Nanobody design against a bacterial NifU N-terminal domain protein

An arginine on a strand stands out at a site otherwise built from helices and loops. The site belongs to the target, a bacterial NIF system FeS cluster assembly NifU N-terminal domain-containing protein, and the binder is a nanobody (VHH) of 112 residues. The structures and the effect of every change are inferred by computation, not measured.

Target sequence: MDLDPVTWFDEHFRNPRHAGSLPADDIDVGTGRVEDARSGDVTRLQVRIDKVSREILDARFKAYGCSFTIASASFITDLVIGRKMVSALAITLDEINEALSLPVTKRYCAELARDAMQLAVVDYETKQDAKAHVISEQNR

Starting nanobody sequence: EVQLVESGGGLVQAGGSLRLSCVASGIDFSEGFMAWYRQPPGNERDWVATIVREDVDDADSVKGRFTVSRDNAKNTLYLQMNSLEPEDTATYYCWDIGNRIWGQGTLVTVSS

A model of the two together, with the target as the first chain:
Amino acid sequence: MDLDPVTWFDEHFRNPRHAGSLPADDIDVGTGRVEDARSGDVTRLQVRIDKVSREILDARFKAYGCSFTIASASFITDLVIGRKMVSALAITLDEINEALSLPVTKRYCAELARDAMQLAVVDYETKQDAKAHVISEQNR
Amino acid sequence: EVQLVESGGGLVQAGGSLRLSCVASGIDFSEGFMAWYRQPPGNERDWVATIVREDVDDADSVKGRFTVSRDNAKNTLYLQMNSLEPEDTATYYCWDIGNRIWGQGTLVTVSS
Repeated sequence: MDLDPVTWFDEHFRNPRHAGSLPADDIDVGTGRVEDARSGDVTRLQVRIDKVSREILDARFKAYGCSFTIASASFITDLVIGRKMVSALAITLDEINEALSLPVTKRYCAELARDAMQLAVVDYETKQDAKAHVISEQNR
Repeated sequence: EVQLVESGGGLVQAGGSLRLSCVASGIDFSEGFMAWYRQPPGNERDWVATIVREDVDDADSVKGRFTVSRDNAKNTLYLQMNSLEPEDTATYYCWDIGNRIWGQGTLVTVSS
């Protein structure tokens, strides 16, 4: 059966979505990077957010680690595109763990993805304050 | 050291109201990326609401009953809980998204 219970893990591991990068220096791009000290796994997420609608227009990831780390990063990029940034911050570890059926020993991979996504949003918002400051300095 | 301390929990009758506070020390709350979570007895921690600057999102289960606000001068996040129901019984936590820090929690018990 083509659709016998294929977990989202199988889909995201075999066909990772949104792998790659956005230009980190763009004002509308936020970058978040988290490393798990124990495993050395790294998840980096980037989001492009529309200033007016505050929706995530695009998301990209790079992940270095096991298949669960890749699948978690791929899953969360797919999940957040189209959401308001504030709603993306509300994504829970349970959503990721359950969707991907992560083994207990690999649930830290979901944490990396969630935390990297949250930090990407924080980076984006921080840039907006810095841009406002730079524009003010230029107008003096 | 960044610390978050919740308070304002207690016992309340169904239909009642409570206001929770989360006071931050060691950080500036003004650009706050903050959330409220709750953990019902014997269950996992559930999302309640998130505030980023002026943007607020809240869970369907609390929509229209709970209101998130903050007072940047006091480095304090609030959760106003109205029309409380027994299923709102939980330990409530604040979460600082940027610093990735949980508070200690405050217990809310809603009796029927």

Residues are numbered sequentially along each chain, not by an antibody scheme. Each trial is made on the parent sequence, meaning the best design at that point, and is compared with it. The first parent is the starting nanobody, which cannot be placed on the target with any confidence.

Trial 1. In comparison to the parent sequence, the binder carrying F33E shows a predicted loss of affinity for the target. The change replaces an aromatic ring in CDR1 with a negatively charged carboxylate. Neither version has a reliable binding pose, so there are no contacts to explain the result. One possibility is that this position prefers a nonpolar side chain to a charge that is costly to remove from water. F33 stays.

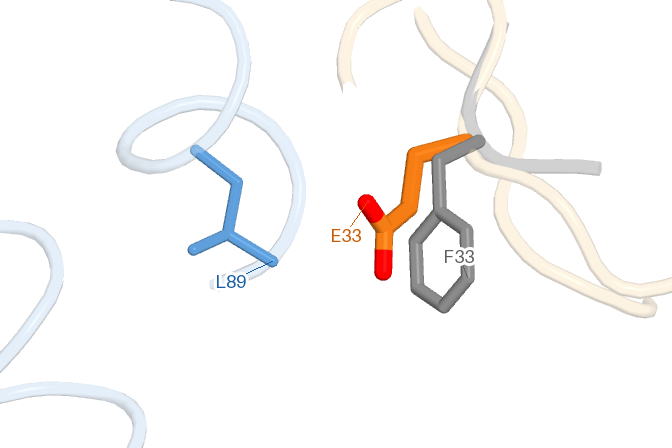
F33E near target L89, with the old binder laid onto the new pose, the old side chain in gray, the new one in orange and the target in blue. In every panel, a dashed line is a polar contact in that particular model; the description keeps to bonds found in a majority of the models.

Trial 2. The E31I variant is predicted to gain affinity for the target. The nanobody now has a defined pose, in which I31 of CDR1 just grazes target D129. So light a contact is unlikely to account for the gain by itself. A glutamate here would bring a negative charge close to the target's aspartate, and removing that repulsion may matter more than adding the isoleucine. E31I is carried forward.

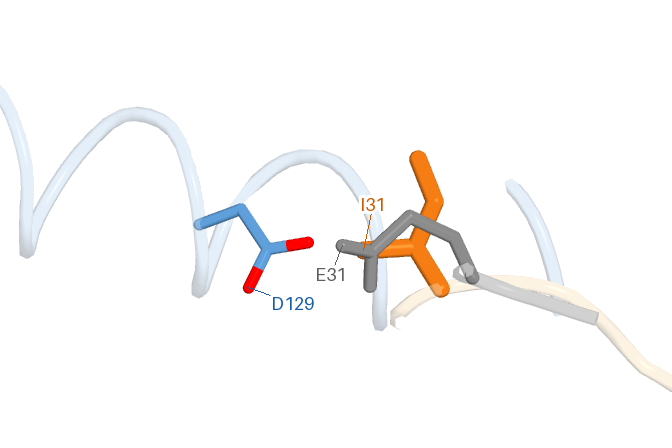
E31I shown with target D129.

Trial 3. The modelled interface after V52S is plausibly less stable. In the parent, V52 of CDR2 rests against target V86 and E125, whereas the serine variant can no longer be placed reliably. Serine is smaller and more polar than valine, so the likely cost is the loss of nonpolar surface against target V86. V52 is retained.

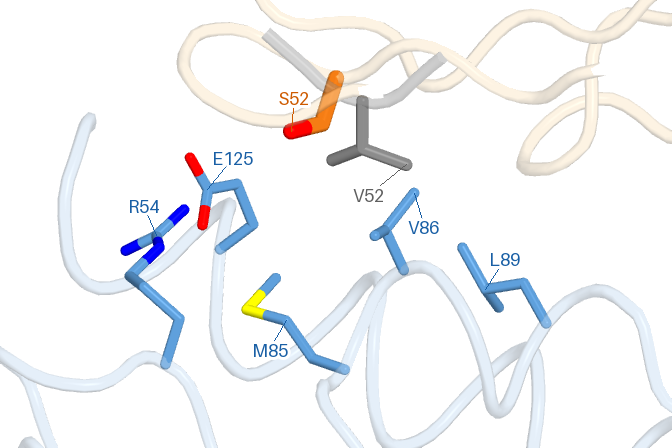
V52S among target R54, M85, V86, L89 and E125.

Trial 4. Predicted affinity for the I97F variant goes up. This CDR3 position lies against target L89 and Q118 both before and after the change, so the gain does not come with a new partner. The larger, flatter phenylalanine may cover the same helical surface more fully than the branched isoleucine does. I97F joins E31I in the parent sequence.

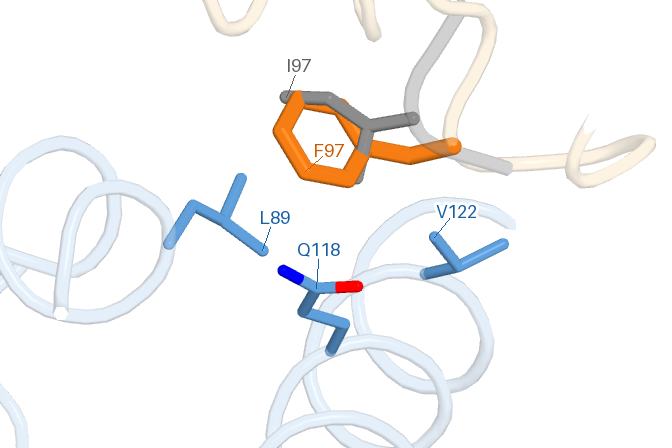
I97F beside target L89, Q118 and V122.

Trial 5. Set against the parent sequence, the R100H variant is predicted to bind far worse. R100 in CDR3 lies against target D115, forms a salt bridge with it and hydrogen-bonds to target Q118, despite the like charge of target R114 nearby. With histidine, the pose becomes uncertain. Histidine is shorter and mostly uncharged at neutral pH, so it probably cannot replace the reach or the charge of arginine. R100 stays.

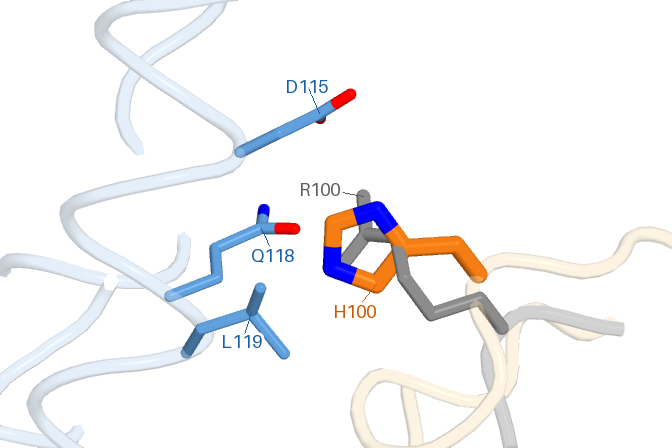
R100H with target D115, Q118 and L119.

Trial 6. Once D55N is introduced, binding to the target is expected to decrease sharply relative to the parent sequence. D55 in CDR2 sits against target R54 and V86 and forms a salt bridge with R54, the arginine on the strand. The asparagine variant has no dependable pose. Because asparagine keeps nearly the size and shape of aspartate, the result points to the negative charge as the important property. The change is discarded.

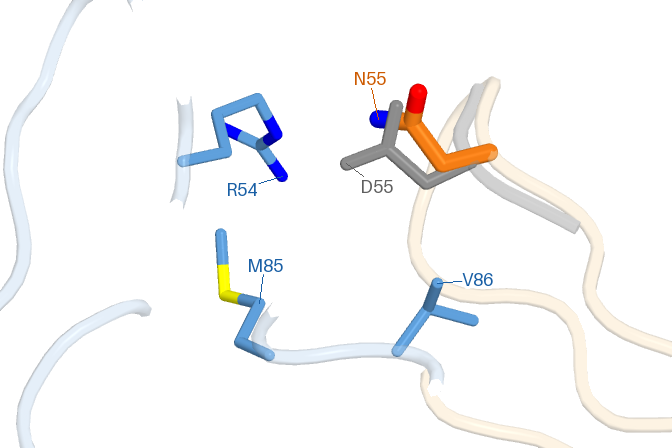
D55N near target R54, M85 and V86, with the variant laid onto the earlier design's pose.

Trial 7. In comparison to the parent sequence, the binder carrying D55A shows a large loss of predicted affinity. Here the pose is clear enough to read: A55 still touches target V86, but both the packing and the salt bridge with target R54 are gone. Together with the asparagine result, this suggests that nonpolar contact at this position cannot make up for the missing charge pair. D55 is retained.

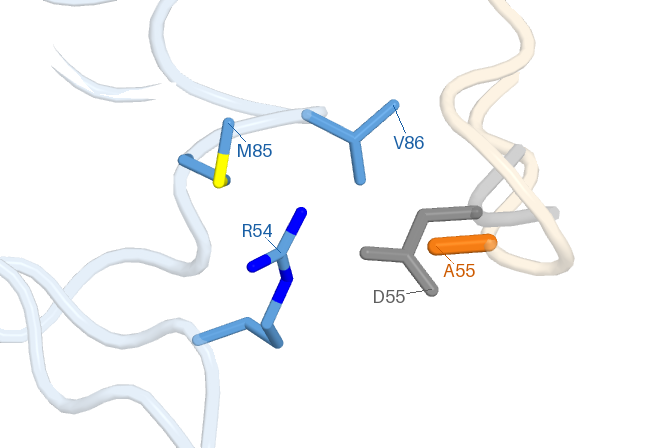
D55A beside target R54, M85 and V86.

Trial 8. The R100P variant is predicted to lose a great deal of affinity. Proline removes the side chain that bonds to target D115 and Q118, and the nanobody's placement again becomes unreliable. Proline also restricts the backbone and could distort CDR3. Since histidine fares badly too, the loss of the arginine's polar interactions is the simplest shared explanation. The parent sequence is unchanged.

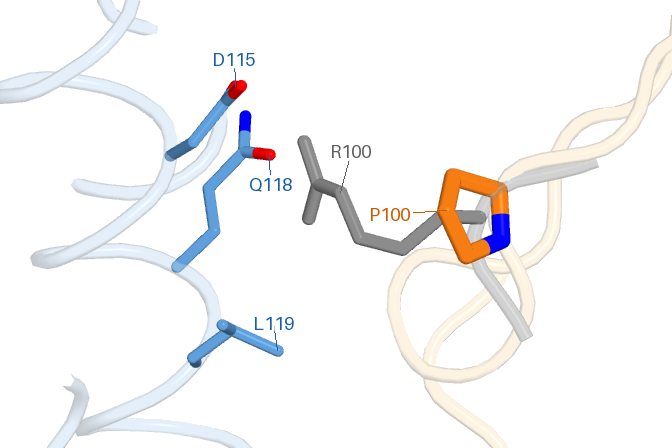
R100P shown with target D115, Q118 and L119.

Trial 9. The modelled interface after D55E is plausibly as stable as before. Glutamate preserves the salt bridge with target R54 and the packing against target R54 and V86, while elsewhere binder R100 picks up a contact with target L119. Across the variants at position 55, a carboxylate appears necessary and an extra methylene appears tolerable. With no gain predicted, the parent keeps D55.

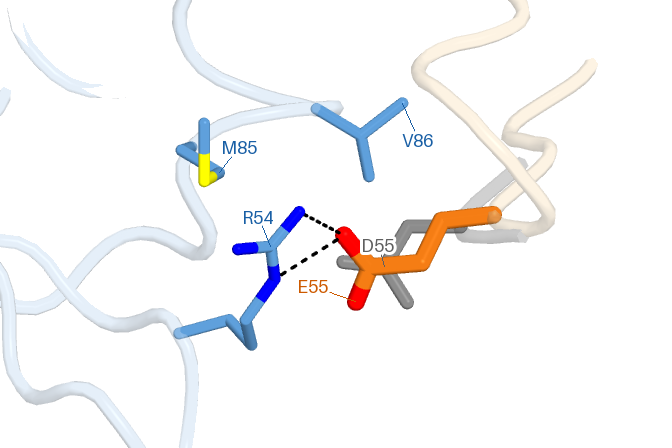
D55E with target R54, M85 and V86.

Trial 10. Predicted affinity for the I51N/V52I/D57L variant goes down steeply. All three changes fall in CDR2. N51 loses the faint contact that I51 makes with target V86, while I52 keeps target V86 and E125 and also reaches L89. L57 still lies against target V86 and S87 but lacks the hydrogen bond that D57 makes to S87. That lost bond, crowding at position 52 or a loop disturbed by the polar N51 could each contribute, and this trial cannot separate them. None is kept.

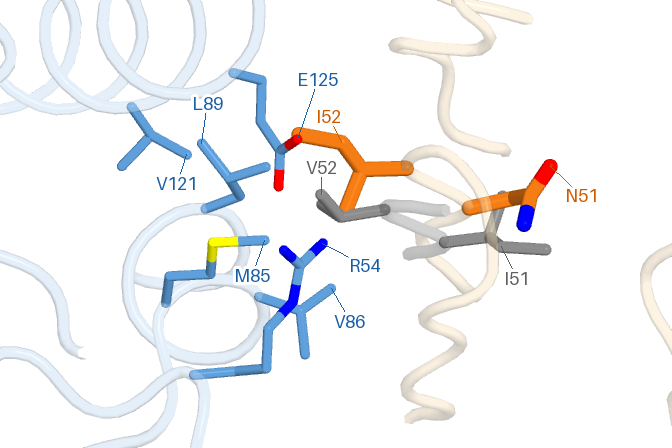
V52I and I51N among target R54, M85, V86, L89, V121 and E125.

Trial 11. Set against the parent sequence, the V56T/G98K/N99Y variant is predicted to bind better. In CDR2, position 56 only brushes target V86 as either valine or threonine. In CDR3, K98 rests on target V122, which the glycine scarcely reaches, and position 99 makes no consistent target contact before or after. Packing by the lysine's hydrocarbon stem is the most visible difference, but the changes arrive together and none can take the credit alone. All three are carried forward.

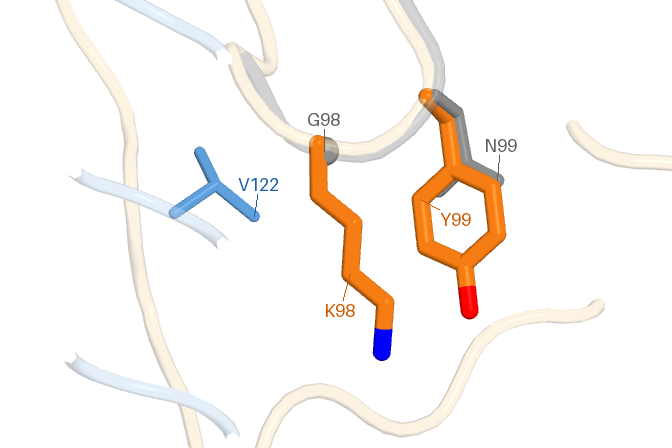
G98K and N99Y shown with target V122.

Trial 12. With R53K in place, binding is expected to stay level with the parent sequence. R53 in CDR2 forms salt bridges with target E125 and D129, lies against E125 and hydrogen-bonds to its backbone, but it also sits near the positive charge of target R54. Lysine keeps only the packing on E125 and the bridge to D129, and it avoids the close approach to R54. Lost bonds and relieved repulsion may roughly cancel. R53 stays.

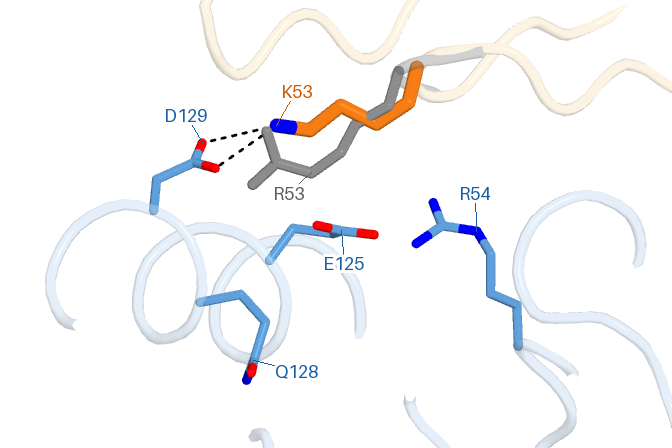
R53K beside target R54, E125, Q128 and D129.

Trial 13. In comparison to the parent sequence, the binder carrying F33Y shows essentially no change in predicted affinity. F33 now lies against target V122 and E125. Tyrosine keeps E125, gives up V122 and hydrogen-bonds to target D129. Elsewhere, binder R53 comes to rest on target R54, binder T50 and V52 lose contact with target L89 and E125 respectively, and binder E44 is no longer near the like charge of target D94. The exchange of some packing for a polar bond appears to be an even one, and it is not adopted.

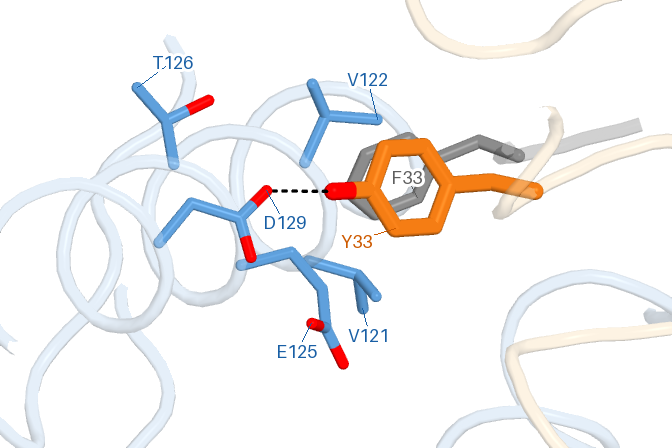
F33Y among target V121, V122, E125, T126 and D129.

Trial 14. The F33L variant is predicted to gain affinity for the target. Leucine keeps the contacts with target V122 and E125 and adds L89 and V121. Although smaller than phenylalanine, its branched tip may fit between these nonpolar side chains better than a rigid ring. Nearby, binder V52 gains target M85, and binder R53 leans on target R54 while losing its salt bridge to D129. Binder E44 again leaves the vicinity of target D94, but that also happens with tyrosine, so improved nonpolar packing is the likelier explanation. F33L enters the parent sequence.

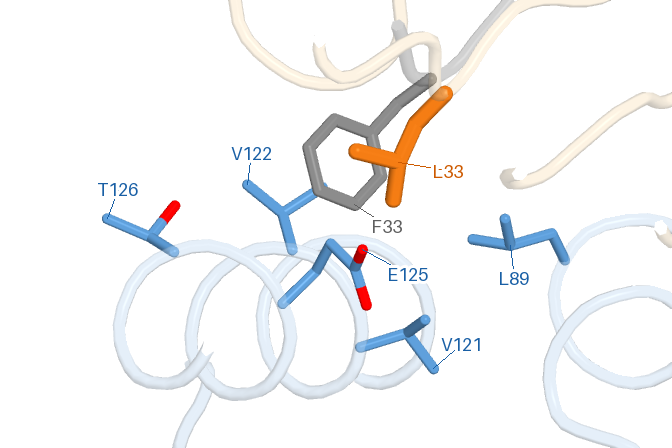
F33L with target L89, V121, V122, E125 and T126.

Trial 15. The modelled interface after F97L is plausibly less stable. Leucine still meets target L89 but no longer reaches Q118. Elsewhere, binder R53 trades its packing on target R54 for a hydrogen bond to the backbone of target E125. Isoleucine at position 97 touches both L89 and Q118 and also trails phenylalanine, so the ring's advantage probably lies in the breadth of its contact as well as its reach. F97 is retained.

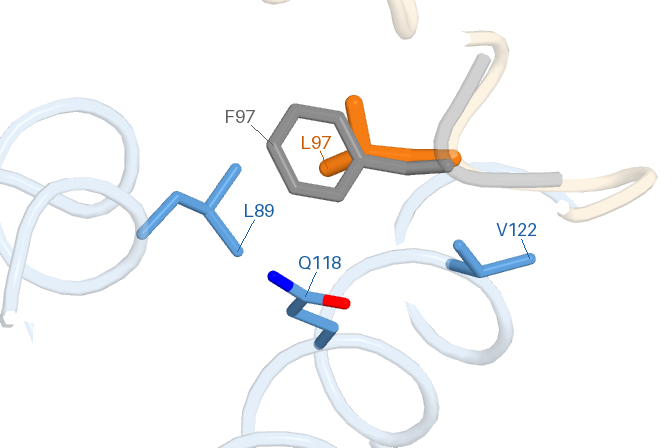
F97L beside target L89, Q118 and V122.

Trial 16. Predicted affinity for the K98L variant stays about the same. Leucine keeps the contact with target V122, adds packing against I135 and S136 near the target's C-terminus and makes a backbone hydrogen bond with target N139. The contacts do not explain why these additions bring no benefit. The result does suggest that position 98 has no strict need for a positive charge. K98 stays.

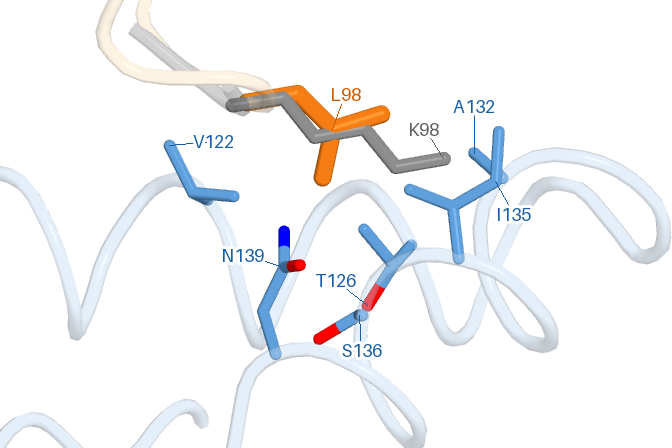
K98L among target V122, T126, A132, I135, S136 and N139.

Trial 17. Set against the parent sequence, the I31Q/L33I/R53G variant is predicted to bind about equally well. Q31 lies against target D129, as I31 now does. I33 keeps target V122 and E125 but loses L89 and V121. G53 only skims target R54 and E125, giving up the salt bridge to E125 along with the repulsion from R54. Gains and losses may offset one another, so no single change can be called neutral, although the interface evidently can manage without R53 in this combination. The parent sequence is kept.

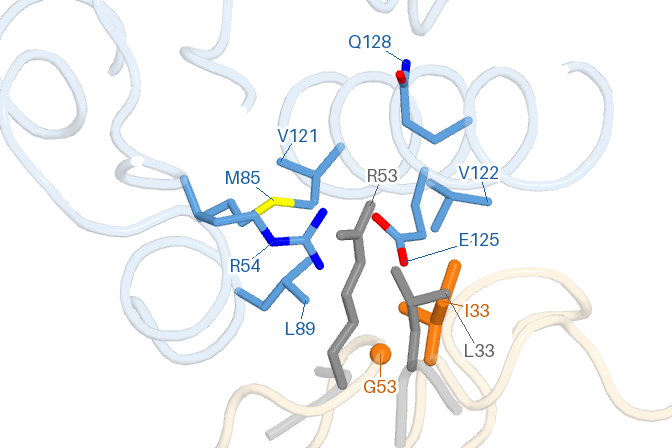
L33I and R53G with target R54, M85, L89, V121, V122, E125 and Q128.

The best design overall is the one from trial 14, which carries E31I/F33L/V56T/I97F/G98K/N99Y. It is predicted to bind far better than the starting nanobody, and its interface is modelled with confidence.

Final nanobody sequence: EVQLVESGGGLVQAGGSLRLSCVASGIDFSIGLMAWYRQPPGNERDWVATIVREDTDDADSVKGRFTVSRDNAKNTLYLQMNSLEPEDTATYYCWDFKYRIWGQGTLVTVSS

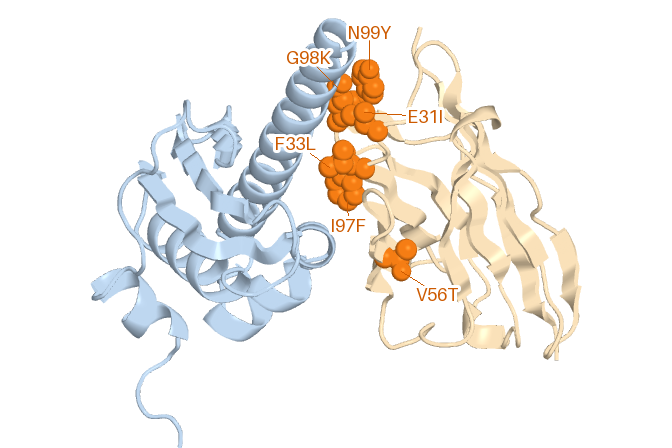
The whole final complex, with the target in pale blue, the binder in pale orange and the side chains that differ from the start as orange spheres.

The predictions favor a binder that covers the target's nonpolar helical patch of M85, V86, L89, V121 and V122 and pairs with the charges around it. On the nanobody, the preferred packing residues are leucine at 33, phenylalanine rather than an aliphatic residue at 97, and valine rather than serine at 52. Binder T50 on target V86 and L89, and framework W47 on target A90, extend this surface but are untested. The clearest polar needs are a carboxylate at 55, either aspartate or glutamate, facing target R54, and an arginine at 100 facing target D115 and Q118. Binder E54 also bridges to target R54, and binder D57 hydrogen-bonds to target S87, though no trial isolates either.

The predictions are more permissive at binder positions 53 and 98, where arginine or lysine serves at the first and lysine or leucine at the second. They favor an uncharged residue at 31, beside target D129. They argue against glutamate at 31 or 33, against the combined I51N/V52I/D57L change and, most clearly, against removing the negative charge at 55 or the arginine at 100.